Reshaping a nanobody against a bacterial plasmid stabilization protein

The target is a bacterial plasmid stabilization protein, or possibly a single domain of one. The site lies where its N-terminal strand meets a pair of helices, a surface that mixes hydrophobic side chains with several lysines.

Target sequence: MYSLKIHKEALKFIQSRSVSEKKIIKTKLNLLTENPFTHPRLDIKKMKGEEGVFRLRSGKIRIIYQVKESELLILVITAGFRGDIYKK

Starting nanobody: EVQLVESGGGLVQAGGSLGLSCSASGLTFDDRYMGWYRQAPGKQREFVARIIGDFFTQYADTVKGRFTISRDNAKNTVYLQMNSLKPEDTAVYYCSSSEFKSPDYWGQGTLVTVSS

Predicted complex (target, then binder):
Amino acid sequence: MYSLKIHKEALKFIQSRSVSEKKIIKTKLNLLTENPFTHPRLDIKKMKGEEGVFRLRSGKIRIIYQVKESELLILVITAGFRGDIYKK
Amino acid sequence: EVQLVESGGGLVQAGGSLGLSCSASGLTFDDRYMGWYRQAPGKQREFVARIIGDFFTQYADTVKGRFTISRDNAKNTVYLQMNSLKPEDTAVYYCSSSEFKSPDYWGQGTLVTVSS
């Protein structure tokens, strides 16, 4: 089972979602800790040009994360709506 | 500096319930990764539960369905509700806190003894 860490800005975005949206995100993040690369119930895409970086889709929300396999660690880097997920 | 103080430990019969709390000071509590670990005599410290923000919780398989972690940001306190306790839950329970890139902070622990 992977450990999960969430960057401050991604955490702020997720916490500002509705109770029902947060419940869905919680369920999907728990599934990620079982297998961060693939799951039948998760919409995961590997990010081009970045080793170990993936995108989880949850409706209009995108969560970008990095997997550190040797540490059994998932780092959630950013979270946002489709048009806003790129950031500085 | 950061201080974590656990309380609520004690002796309880198997099948019983016990609530632990951990008061935190010297940190910005709302964003913290808060967690509970335990160490039985002669064993290594093991993960029990963690809470990130106000939405994400994770549990060790051995306690899923029996233990619940929660937090009260107004009181800078994290809780561990332990139900359906078993003798193998006997341990010193430690509160922990961390940030994205910070090292973990630990409390001094509170002893929970579950008698058969």

All structures here are models, and every verdict on binding comes from calculation rather than experiment. Numbering runs sequentially along each chain, without an antibody scheme. Mutations are always in the nanobody, and each mutant is compared with the reference, the best design so far.

In the starting model, the nanobody's CDR2 loop meets the target's helices through I52, D54, F55, F56 and T57. Its F47 and Q58 touch the target's N-terminus, while Y33 in CDR1 and F100 in CDR3 lie against the strand around target K5 and I6.

D31→Q leaves predicted binding essentially unchanged. This CDR1 residue only grazes target K8 and L11, as either aspartate or glutamine, and a few packing contacts shift elsewhere. Its negative charge appears to contribute little, so the starting design remains the reference.

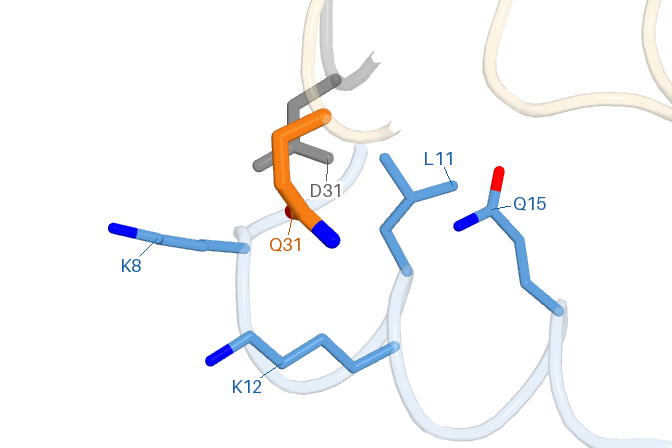
D31→Q near target K8, L11, K12 and Q15, with the old side chain in gray, the new one in orange and target residues in blue. These views use one predicted model apiece and draw its polar contacts as dashes; some don't hold up in repeat predictions, and the text doesn't count them.

Y33→S + F100→N + K101→L is predicted to be tolerated, with no clear gain. Serine gives up the tyrosine's packing on target K5 and its hydrogen bond to the I6 backbone. Asparagine only brushes target K8, where phenylalanine lay against K5, I6, H7 and L75. Meanwhile position 101, previously without a steady contact, now packs on target K5 and L75 and hydrogen-bonds to K5 through its backbone. Gains and losses may roughly cancel, and the mutations are not kept.

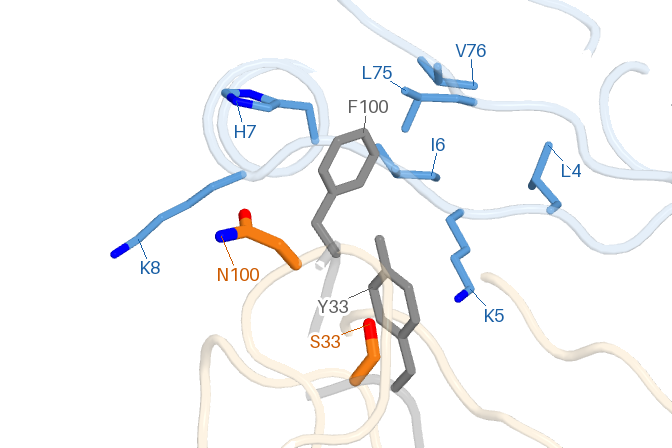
F100→N and Y33→S beside target residues L4 to K8, L75 and V76.

Y33→F comes out behind in the prediction, and the nanobody no longer settles into a reliable pose. Phenylalanine keeps the ring but lacks the hydroxyl, the likely partner of the target's I6 backbone. Since the previous mutant managed without tyrosine, that bond is not always needed. A bulky ring with no polar tip may simply be a poor neighbor for this stretch of backbone.

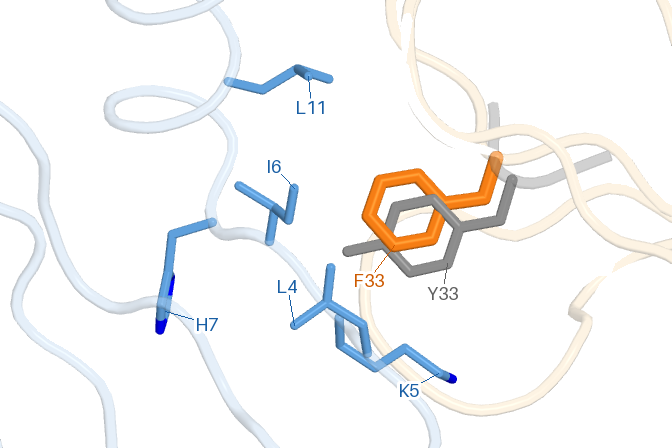
Y33→F next to target L4, K5, I6, H7 and L11.

The calculation disfavors D54→E + T57→D + Y59→I, all in CDR2. In the reference, D54 forms a salt bridge with target K22, packs on Q15 and hydrogen-bonds to it through the backbone. T57 hydrogen-bonds to target K26, and Y59 just reaches M1. Acids might seem a natural match for those lysines, but the mutant's placement is uncertain and the loss cannot be assigned to one mutation.

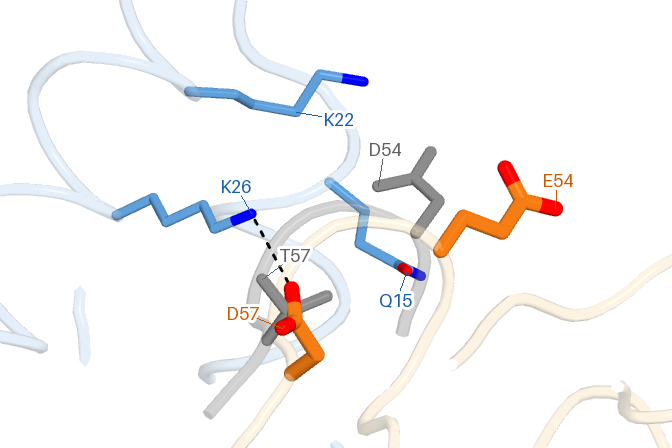
D54→E and T57→D with target Q15, K22 and K26.

D54→L is predicted to weaken binding. Leucine branches much like aspartate but has no charge to pair with target K22, and it would put a hydrophobic group beside polar Q15. No dependable pose emerges, so losing the salt bridge is a plausible explanation, though an inferred one.

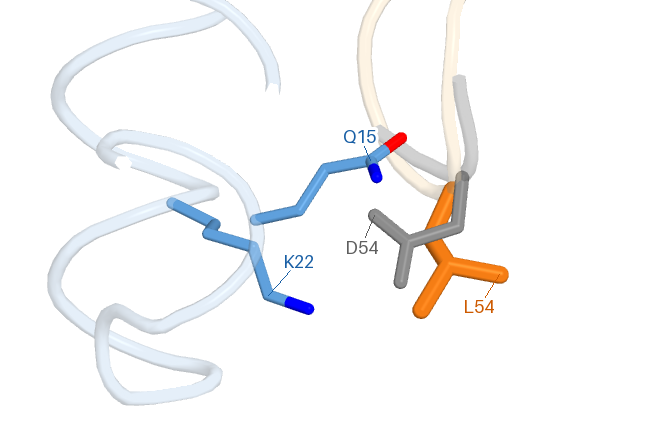
D54→L laid onto the reference pose, beside target Q15 and K22.

With F56→L, predicted binding is reduced and the binding mode becomes unclear. The original ring packs against target L4, K26, L29 and N30, bridging the strand and a helix. Leucine is hydrophobic too, but it is smaller and lacks the flat face, so it probably fills that space less well.

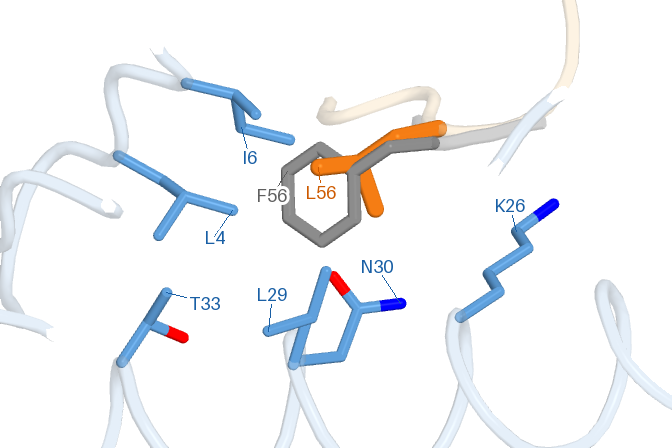
F56→L among target L4, I6, K26, L29, N30 and T33.

F56→N is also predicted to be damaging, again without a trustworthy pose. An amide could in principle hydrogen-bond to target N30, but it is a poor substitute for a ring against L4 and L29. Together, the two replacements suggest that this position needs a broad nonpolar surface.

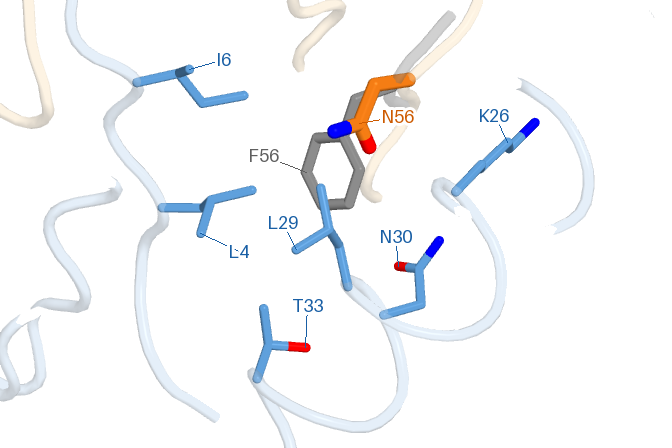
F56→N laid onto the reference pose, with target L4, I6, K26, L29, N30 and T33.

D31→S + I52→F + Y59→M falls behind in the prediction, and the model cannot place it with confidence. D31 and Y59 are marginal contacts in the reference, whereas I52 packs on target L4 and L11. A phenyl ring could crowd that spot, but I52→F is not tested alone, so this remains a suspicion.

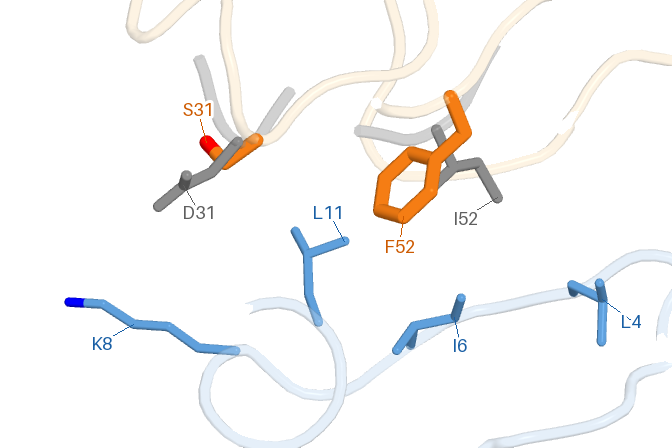
I52→F and D31→S near target L4, I6, K8 and L11.

R32→H + F100→N + K101→L comes out far ahead in the prediction and becomes the reference. CDR3 now engages the target differently. N100 packs on target K8 and hydrogen-bonds to its backbone, while L101 takes over the packing on K5, I6 and H7 from the old phenylalanine. Further along the loop, the backbone of S102 hydrogen-bonds to target K5, and D104 forms a salt bridge with it. Y33 loses its hold on target K5 and I6, and Q58 loses its hydrogen bond to the Y2 backbone.

Replacing lysine with leucine removes a positive charge near a lysine-rich surface and supplies nonpolar packing, which plausibly helps. Yet the same CDR3 pair brought no gain when combined with Y33→S. Position 32 makes no steady target contact as either arginine or histidine, so the contacts do not explain its part. All three mutations are carried forward.

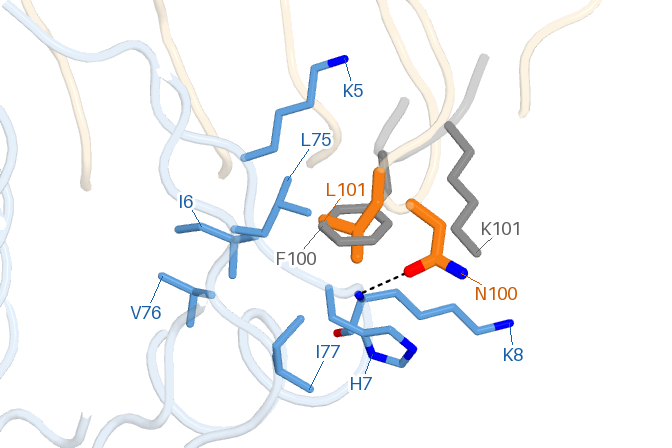
F100→N and K101→L against target K5 to K8 and L75 to I77.

D54→G + T57→L + N100→G is predicted to weaken binding sharply, and no convincing pose remains. It removes the acid paired with target K22, the hydroxyl near K26 and the side chain resting on K8. Two new glycines may also loosen the loops. Any or all of these could be responsible.

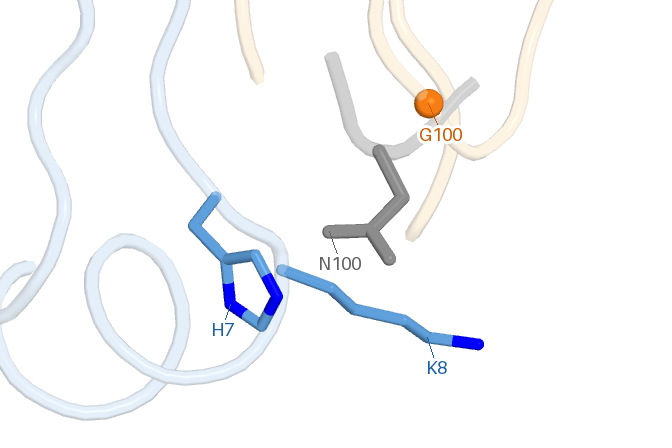
N100→G beside target H7 and K8.

D31→Q, now on the new reference, makes no real difference to predicted binding. Here the aspartate packs on target Q15 and hydrogen-bonds to it, and glutamine keeps the hydrogen bond while losing the packing. Either polar side chain seems adequate, and D31 stays.

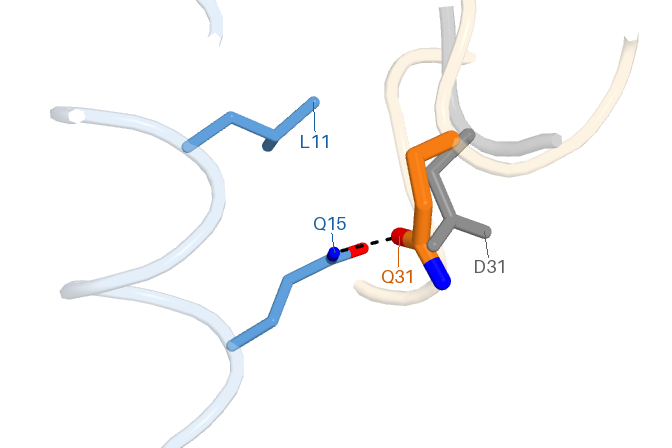
D31→Q alongside target L11 and Q15.

R50→S + F55→L + S98→Q is strongly disfavored by the calculation, which finds no reliable way to seat it. In the reference, R50 packs on and hydrogen-bonds to target S3, F55 nestles among L11, I14, K22, K26 and L29, and S98 skims K5. Shrinking R50 and F55 probably costs both reach toward the strand and packing between the helices, though the three effects cannot be separated.

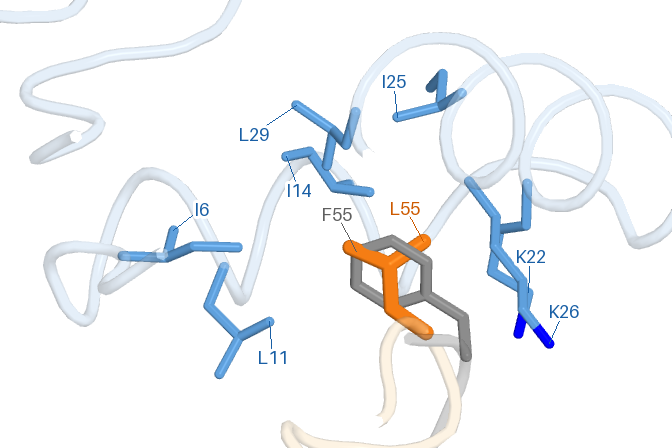
F55→L surrounded by target I6, L11, I14, K22, I25, K26 and L29.

G53→M lands far behind in the prediction and has no well-defined pose. The glycine makes only glancing contact with target L11 and Q15, but it sits in CDR2 between I52 and D54. A long side chain may not fit there, or the loop may need a backbone shape that glycine adopts easily. A residue with little contact is not necessarily free to change.

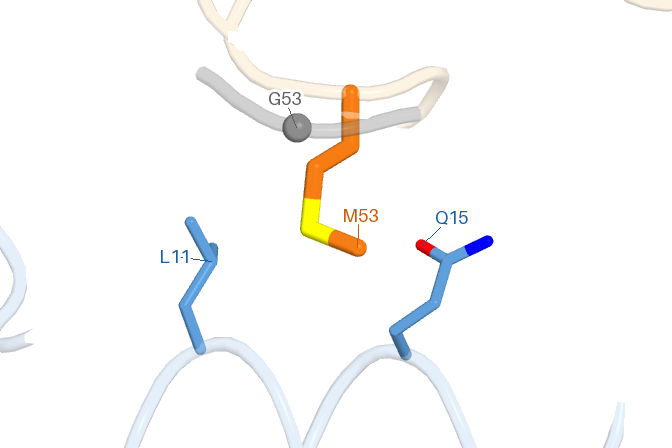
G53→M close to target L11 and Q15.

S98→E is predicted to be very damaging. Where serine hardly reached target K5, glutamate forms a salt bridge with it. D31 also gains a salt bridge with target K8, and Y33 packs on K5 again. However, F47 loses target M1, and R50 loses both its packing and its hydrogen bond at S3. The nanobody may be shifting toward the lysines at the expense of the N-terminus, so extra charge pairs need not add up to a better interface.

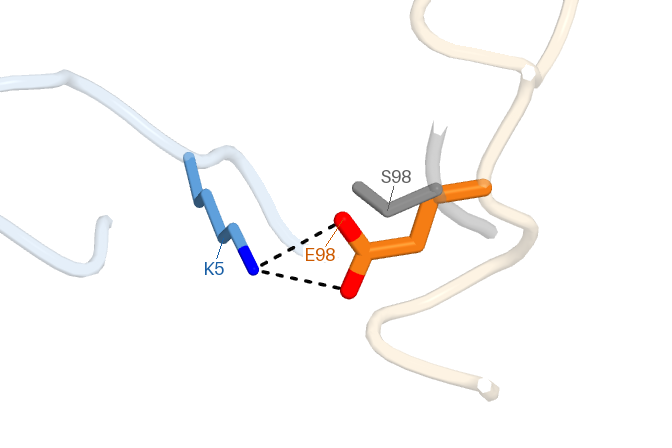
S98→E facing target K5.

With Y33→S, predicted binding is improved, and this mutant becomes the reference. Since the CDR3 rearrangement, the tyrosine has only grazed target L4, and serine makes no steady contact. Q58 trades a hydrogen bond with target T33 for its earlier one with the Y2 backbone. Removing a largely idle ring may let the surfaces settle together.

This design differs from the earlier Y33→S + F100→N + K101→L mutant only by R32→H, yet that mutant merely matched the start in the prediction. Histidine therefore matters in this combination, perhaps by influencing loop shape or by lowering the positive charge.

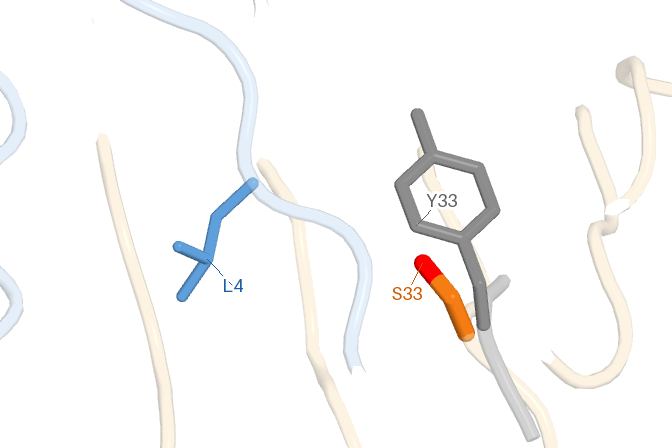
Y33→S near target L4.

D54→E on its own greatly reduces predicted binding. The backbone hydrogen bond to target Q15 survives, but the packing on Q15 and the salt bridge with K22 disappear. Next door, F55 loses its packing on target I6 and K22, and T57 loses a backbone hydrogen bond to N30. The charge is the same, so one extra methylene seems enough to unsettle CDR2. With the leucine result, this suggests that both length and charge matter here.

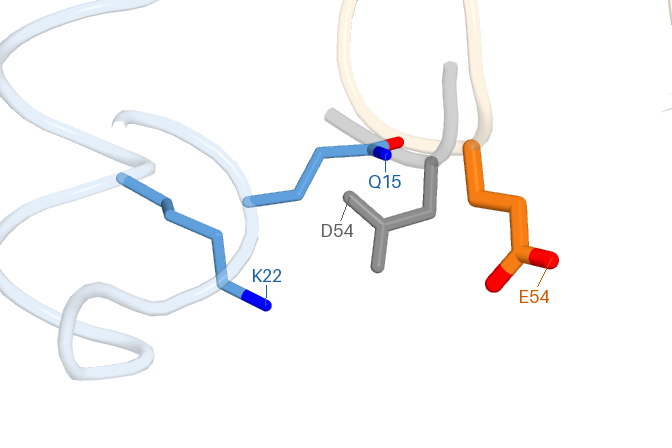
D54→E with target Q15 and K22.

The best design overall carries R32→H + Y33→S + F100→N + K101→L. It comes out far ahead of the start in the prediction, with a confidently modelled interface.

Final nanobody: EVQLVESGGGLVQAGGSLGLSCSASGLTFDDHSMGWYRQAPGKQREFVARIIGDFFTQYADTVKGRFTISRDNAKNTVYLQMNSLKPEDTAVYYCSSSENLSPDYWGQGTLVTVSS

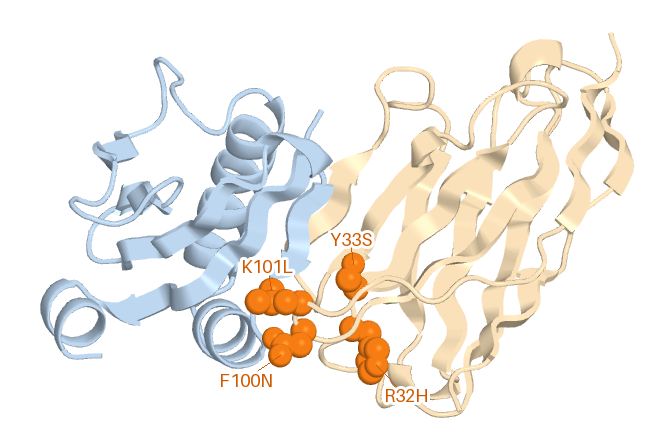
The final complex, with the target in pale blue, the nanobody in pale orange and the side chains that differ from the start as orange spheres.

Against this target, the predictions favor an intact CDR2, with glycine at 53, a short acid at 54 for target K22, and an aromatic ring at 56 against L4 and L29. I52 and F55 supply hydrophobic packing around target L11, and T57 hydrogen-bonds to K26, though these three were changed only in groups. F47, R50 and Q58 hold the target's N-terminus.

Along the target's K5 to K8 stretch, the favored arrangement has a small amide at nanobody position 100 and leucine at 101, with S102 and D104 engaging K5. It goes with histidine at 32 and a small serine at 33, while position 31 accepts aspartate or glutamine. The calculations argue against bulk at 53, a longer or nonpolar residue at 54, a smaller one at 56, phenylalanine at 33 in the original setting, and a glutamate at 98 that gains a salt bridge while contacts at the N-terminus are lost.